Tuning a nanobody against a NADAR domain protein

A phenylalanine sits in a loop of this NADAR domain-containing protein from Magnetococcaceae, its ring available to a binder. This run mutated a nanobody modelled against that loop and a nearby helix. All structures and binding effects here were computed, and none was measured in a laboratory.

The target: MILKLSEIESLMHEPSASSPILFFEASEAPYGVFSSYSMHAITLDDGVWPSVEHAFQARKFPPDCDLVERIRLAPDPGYACLLGRSREYPLRADWETVKRDIMAELLWAKFTQHADLAELLLATGEAEIVKHSPFDTEWSDGGDGRGQNWMGRLIMVVREKLRESGQRE

The starting nanobody: EVQLQESGGGLVQAGGSLRLSCAASGRTSRIYYMGWFRQAPGKEREFVAEIQSFNSYTYYADSVKGRFTISRDNAKNTVYLQMNSLKPEDTAVYYCAAGGESPDDTEYWGQGTQVTVSS

The two are predicted to dock like this:
Amino acid sequence: MILKLSEIESLMHEPSASSPILFFEASEAPYGVFSSYSMHAITLDDGVWPSVEHAFQARKFPPDCDLVERIRLAPDPGYACLLGRSREYPLRADWETVKRDIMAELLWAKFTQHADLAELLLATGEAEIVKHSPFDTEWSDGGDGRGQNWMGRLIMVVREKLRESGQRE
Amino acid sequence: EVQLQESGGGLVQAGGSLRLSCAASGRTSRIYYMGWFRQAPGKEREFVAEIQSFNSYTYYADSVKGRFTISRDNAKNTVYLQMNSLKPEDTAVYYCAAGGESPDDTEYWGQGTQVTVSS
């Protein structure tokens, strides 16, 4: 059955209390900390990473190459990203098929290992979370809302998993 | 869909200065980073400097730190490389590069501009 025009308009004009949360710059309060560039260290099976972005860029390469440690030691996430564009070593062949799963794992580590971030994320309730950036349409909304917003989508999955974990008592 | 045009190269004496420019055109709203690489005859292309968008993160190769400064004029979609205290080993073709924030590896490159530093 086709939706009536009034129903479509109601969906398009959802109340401001349900307005999306937009984030981009890691330094912008309160939601910039959702960025993979936030300096919230995460501990994984292979050690400590200064940020999600450091770990993400390193996962592009074989774990035994020296580029991985250069990325871990990068002074900030921007330099980690610069190193991740290196073709000194071959990019893992399955990168395009695994990168979203890798990001989901890293975000789970970040939000479970930092209680203040878990609290902030849960406090967003059911709000849509959007990485608002013109620079990318896969991870971000493309600036105009038409991007796929995979970063925001994965953060919302983490939010739901955190909620489920707290309810399992 | 992004075109990059370098300018400002030339001949300069050691100890001198040059300013390179790189103007971007086309779909410039997707540009997250712009930077410079250089290639001397018979050598591999090497990183020189990069500026990343909005937080203005800048990065330099060790060989140019303290001598080169990268900057960006967002209104003109142009990046600059101020090269001071030039040395003969800075002689190279300098290439502008640009790309998005995505893990996609698409990079755009300019045609290069020659910088020659005479002793």

Numbering is sequential along each chain, with no antibody scheme. At the start, that phenylalanine, the target's F135, met the binder's Y32, S53 and F54. On the helix, the target's L82 lay against the binder's F47, E50 and Y59, while R85 packed with Y33 and formed a salt bridge with E50. Each variant was made from the running best, initially this design.

I31T/F54L was worth a look, because it impaired predicted binding. In CDR2, F54 had rested against the target's F24, E25 and F135, whereas leucine found no steady partner and the pose shifted. Position 31 in CDR1 only grazed F135 with either side chain. This variant alone could not apportion the loss.

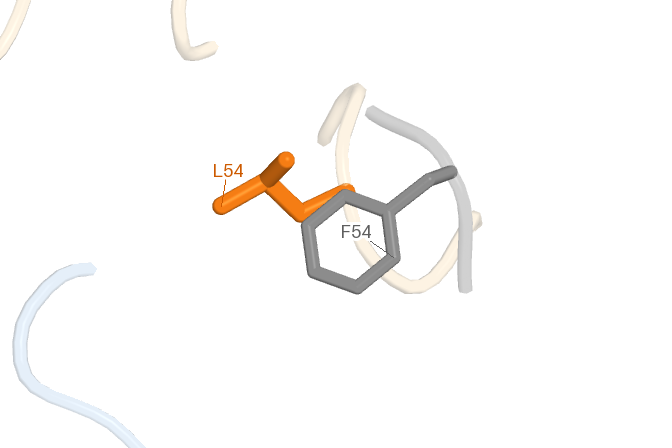
F54L with the old binder laid onto the new pose, old side chain gray and new orange, with no target residue (otherwise blue) near enough to draw. The close-ups each come from a single predicted structure, whose polar contacts are dashed; a bond that most other predictions lack is treated as absent in the text.

The Y57H substitution was neutral for predicted affinity. Both rings at this CDR2 position merely brushed the target's D76, so there was probably little to lose, although the pose shifted.

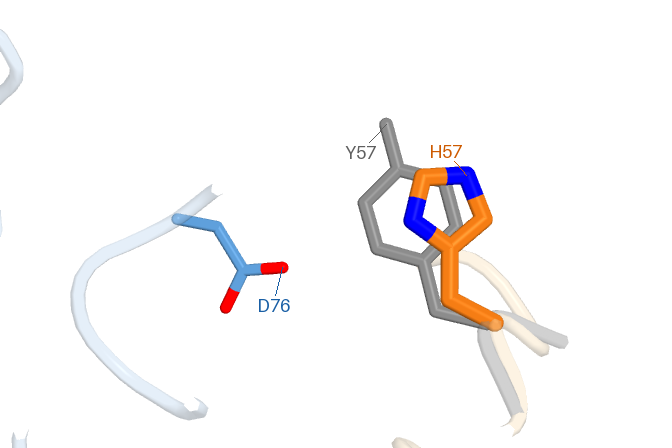
Y57H beside the target's D76, with the old binder laid onto the new pose.

F54L, applied by itself, yielded a predicted binder equivalent to the running best. The ring's packing disappeared, but in a shifted pose the binder's R30 reached the target's F24 and E28, perhaps compensating. The earlier loss therefore seemed to come from I31T or the combination.

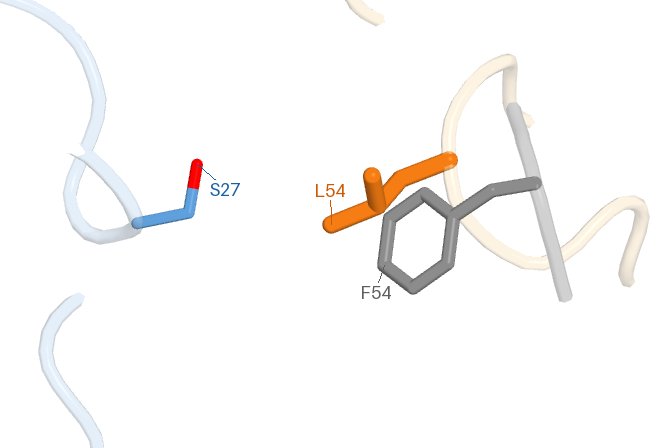
F54L near the target's S27, with the old binder laid onto the new pose.

Computed binding for N55R/E101F was essentially unaltered. In CDR2, the previously unengaged position 55 gained a salt bridge to the target's E25 and a hydrogen bond to S27. In CDR3, position 101 exchanged its salt bridge with the target's K131 for packing against Y37 and F135 and a backbone hydrogen bond. Gains and losses may have cancelled.

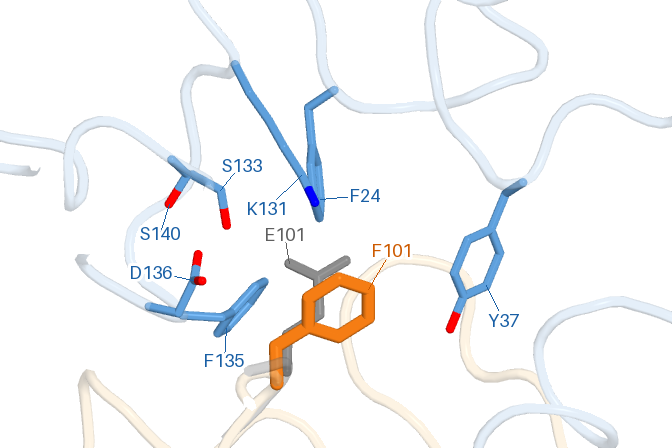
E101F among target residues including Y37, K131 and F135.

Y33E merited a look, because it severely impaired predicted binding. The CDR1 tyrosine had lain against the target's R85. An acid might seem a natural partner for arginine, but the variant had no reliable pose, so no new contacts could be read.

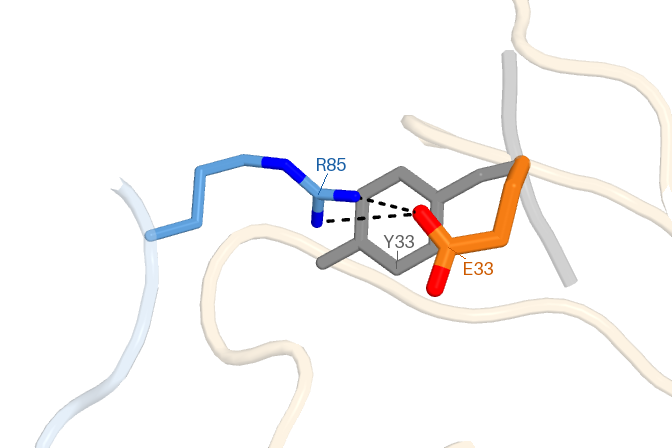
Y33E and the target's R85.

The Y33R substitution left predicted affinity about the same. Arginine gave up the packing on the target's R85 and just skimmed Y37 in a shifted pose. The ring was evidently replaceable, suggesting that glutamate's charge had been the trouble.

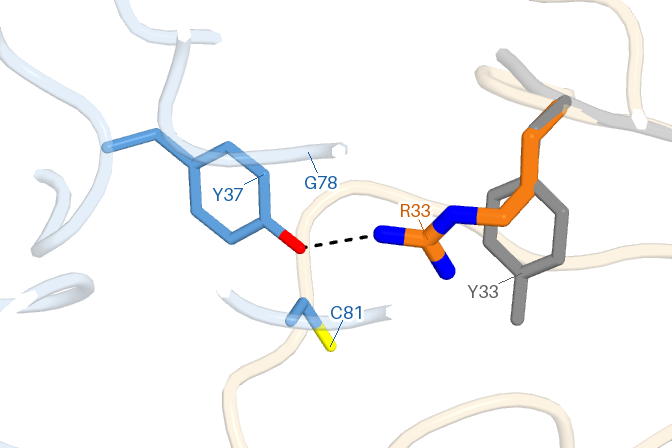
Y33R with the target's Y37, G78 and C81, the old binder laid onto the new pose.

E50L yielded a binder predicted to match the running best. This CDR2 mutation removed the salt bridge to the target's R85, and leucine made only glancing contact with L82. The pose moved and CDR1 found other partners, which may have offset the loss.

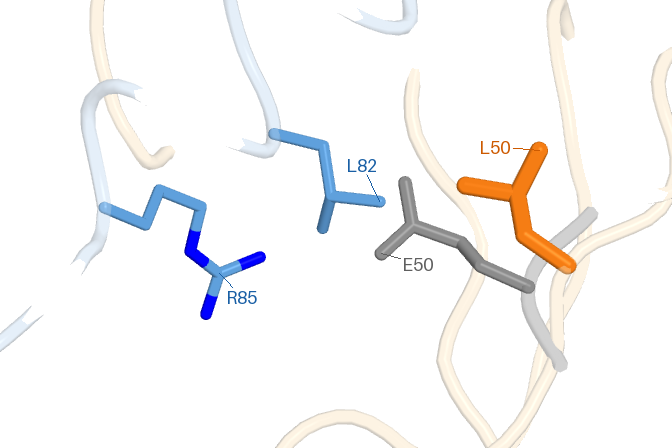
E50L beside the target's L82 and R85.

Computed binding for Y32M/Q52L was far weaker. In CDR1, Y32 had packed against the target's F135, and in CDR2, Q52 had hydrogen-bonded to the backbone of G78. Methionine has no ring and leucine's side chain cannot hydrogen-bond, but with no dependable pose, neither could be singled out.

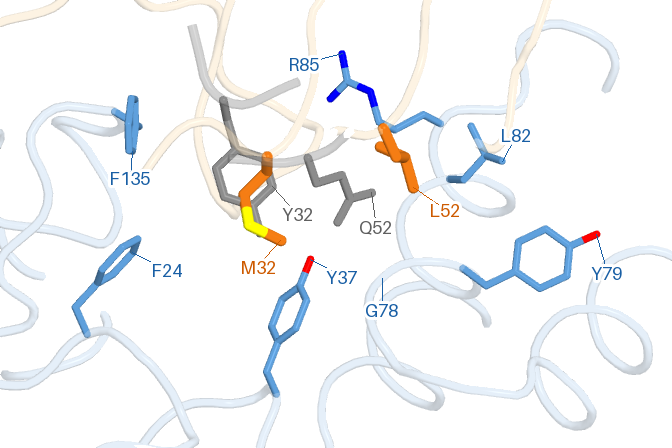
Y32M/Q52L with target residues including G78 and F135.

Y33D deserved a look, because it sharply impaired predicted binding. As with glutamate, a credible pose vanished along with the tyrosine's packing on the target's R85. With arginine tolerated, negative charge was the likely problem, perhaps because the binder already carried E50 beside R85.

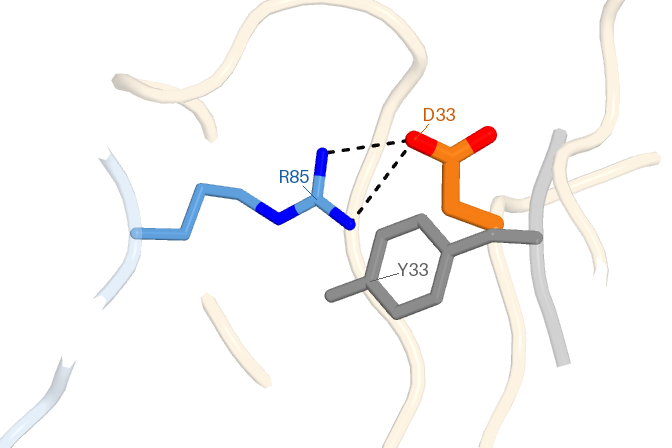
Y33D and the target's R85.

The Q52H substitution was neutral in the predictions. Histidine still sat against the target's G78 but lost the hydrogen bond to its backbone, and the pose shifted. That bond appeared dispensable, at least with a polar ring in its place.

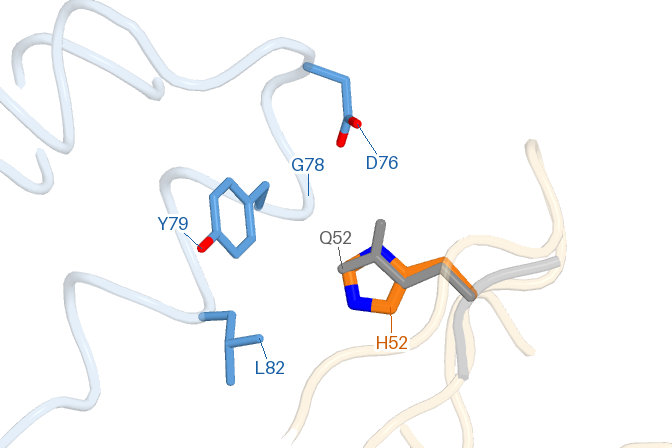
Q52H near the target's D76, G78, Y79 and L82, with the old binder laid onto the new pose.

Y32R/S102F yielded a much looser predicted binder. R32 kept contact with the target's F135 and added F24 and a salt bridge to E25, while position 102 in CDR3 left D136 for C81. The binder shifted, and its Q52 and Y59 lost their hydrogen bonds to the helix backbone. The new contacts may have come at the price of a poorer overall fit.

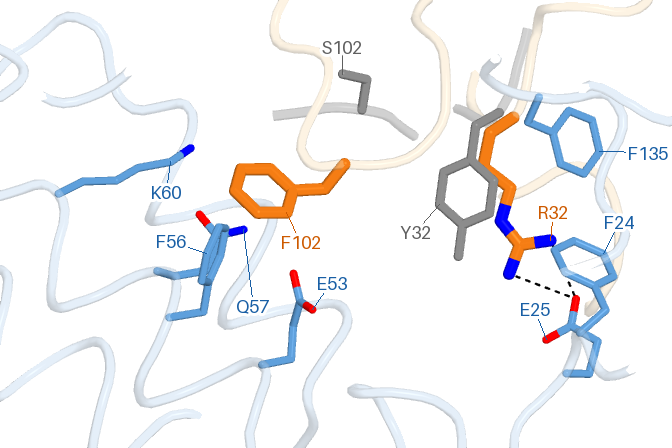
Y32R/S102F with target residues including F24, E25, F56 and F135.

Computed binding for I31L/T106Y was tighter, and this variant became the running best. Leucine grazed the target's F135 just as isoleucine had. In CDR3, T106 had made no lasting contact, but tyrosine packed against the target's R85, a good match because aromatic rings can stack on arginine's flat, charged end. The binder's D104 also gained a salt bridge to the target's K60 and moved clear of the like-charged E138. The contacts pointed toward T106Y, though neither mutation was tested alone.

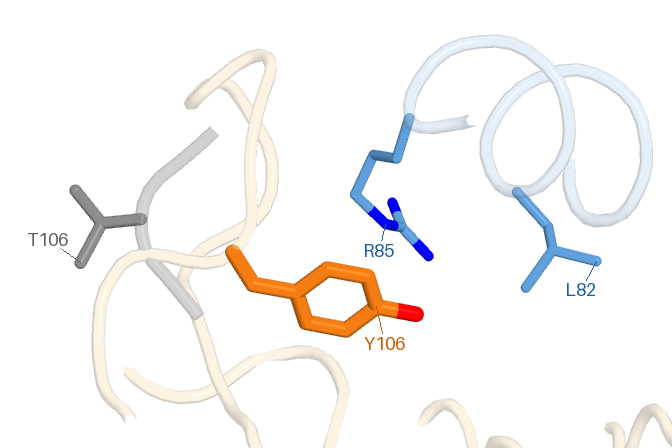
T106Y beside the target's L82 and R85.

Y59K was worth a look, because it greatly impaired predicted binding. This CDR2 tyrosine had packed on the target's G78, Y79 and L82 and hydrogen-bonded to D76 and the Y79 backbone. With lysine, no trustworthy pose emerged. A flexible, charged chain presumably could not replace a broad ring with a well-placed hydroxyl.

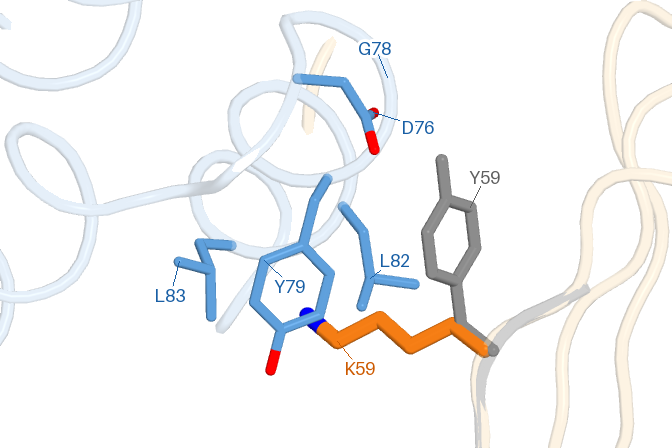
Y59K laid onto the earlier design's pose, with the target's D76, G78, Y79, L82 and L83.

The Y32F substitution enhanced predicted affinity and joined I31L/T106Y in the running best. Without its hydroxyl, the ring kept the target's F135 and also reached Y37. The binder's S53 regained contact with F135 as F54 let go of it. A purely nonpolar ring probably settled better among these aromatics.

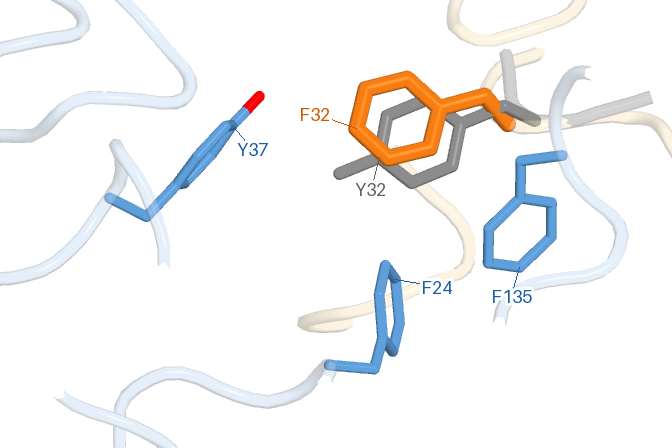
Y32F with the target's F24, Y37 and F135.

R30T/S102N yielded a looser predicted binder. Position 30 in CDR1 only skimmed the target's P134 and F135 before and after. N102 kept serine's packing on D136 and hydrogen bond to E138, and added W139. The binder's D104 stopped packing on the target's K60, but otherwise the contacts offered little explanation.

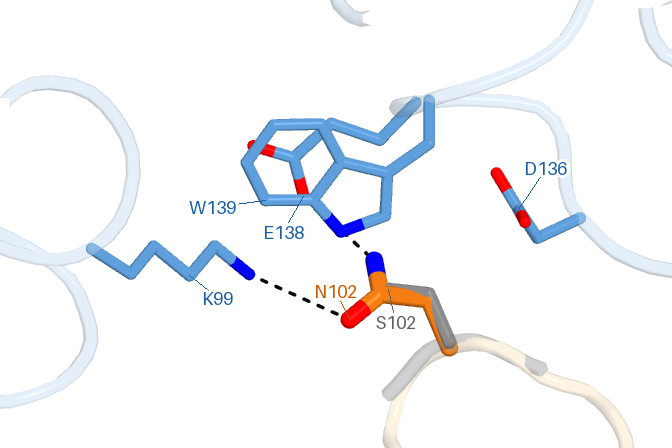
S102N with the target's K99, D136, E138 and W139.

Computed binding for R30T/F54T was far weaker. Position 30 again stayed marginal. F54 had been packing on the target's F24 and Y37, whereas threonine touched F135 instead, and the binder's Y59 lost its hydrogen bond to the target's D76. Since leucine had been tolerated in the starting design, a small polar residue may have suited position 54 less well, although R30T could share the blame.

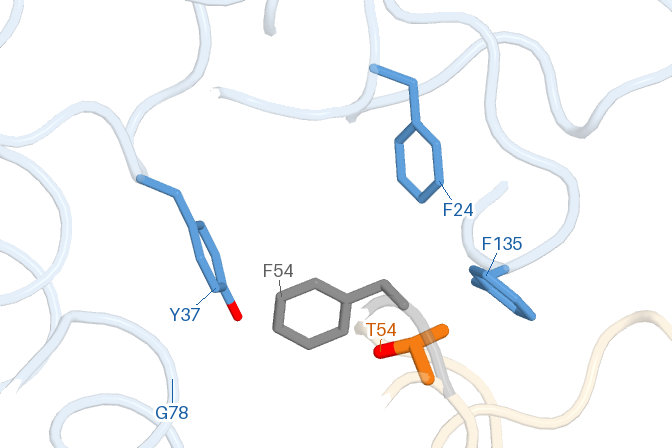
F54T with the target's F24, Y37, G78 and F135.

The best design overall carried I31L/Y32F/T106Y. It was predicted to bind far better than the start, with a confidently modelled interface.

Its sequence: EVQLQESGGGLVQAGGSLRLSCAASGRTSRLFYMGWFRQAPGKEREFVAEIQSFNSYTYYADSVKGRFTISRDNAKNTVYLQMNSLKPEDTAVYYCAAGGESPDDYEYWGQGTQVTVSS

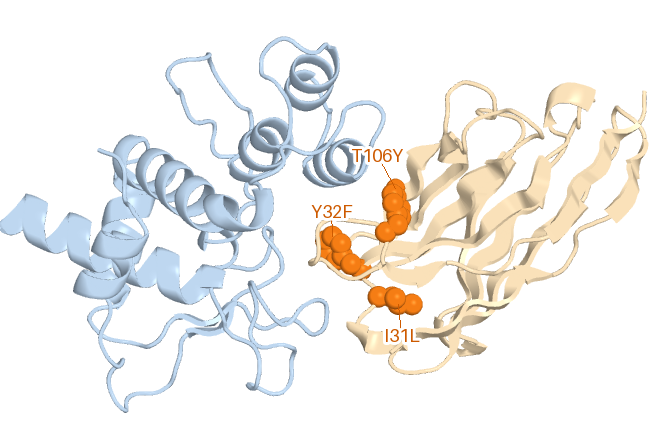
The final complex, target pale blue and binder pale orange, with side chains that differ from the start as orange spheres.

The predictions favored covering two patches on this target. The aromatic one, F24, Y37 and F135, was best met by phenylalanine at binder position 32, supported by a sizeable nonpolar residue at 54. Along the helix, they favored tyrosine at binder position 59 against D76, G78, Y79 and L82, and tyrosine at 106, introduced with L31, joining Y33 on R85. The binder's acidic E101, D104 and D105 paired with the target's K131, K60 and R87, though extra salt bridges were no guarantee of improvement.

Binder positions 50, 52 and 57 each tolerated the single swap tried. The predictions argued against an acid at 33 and lysine at 59. They also disfavored threonine at 30, 31 or 54, methionine or arginine at 32, leucine at 52, and phenylalanine or asparagine at 102, with the caveat that each of those was seen only in a pair.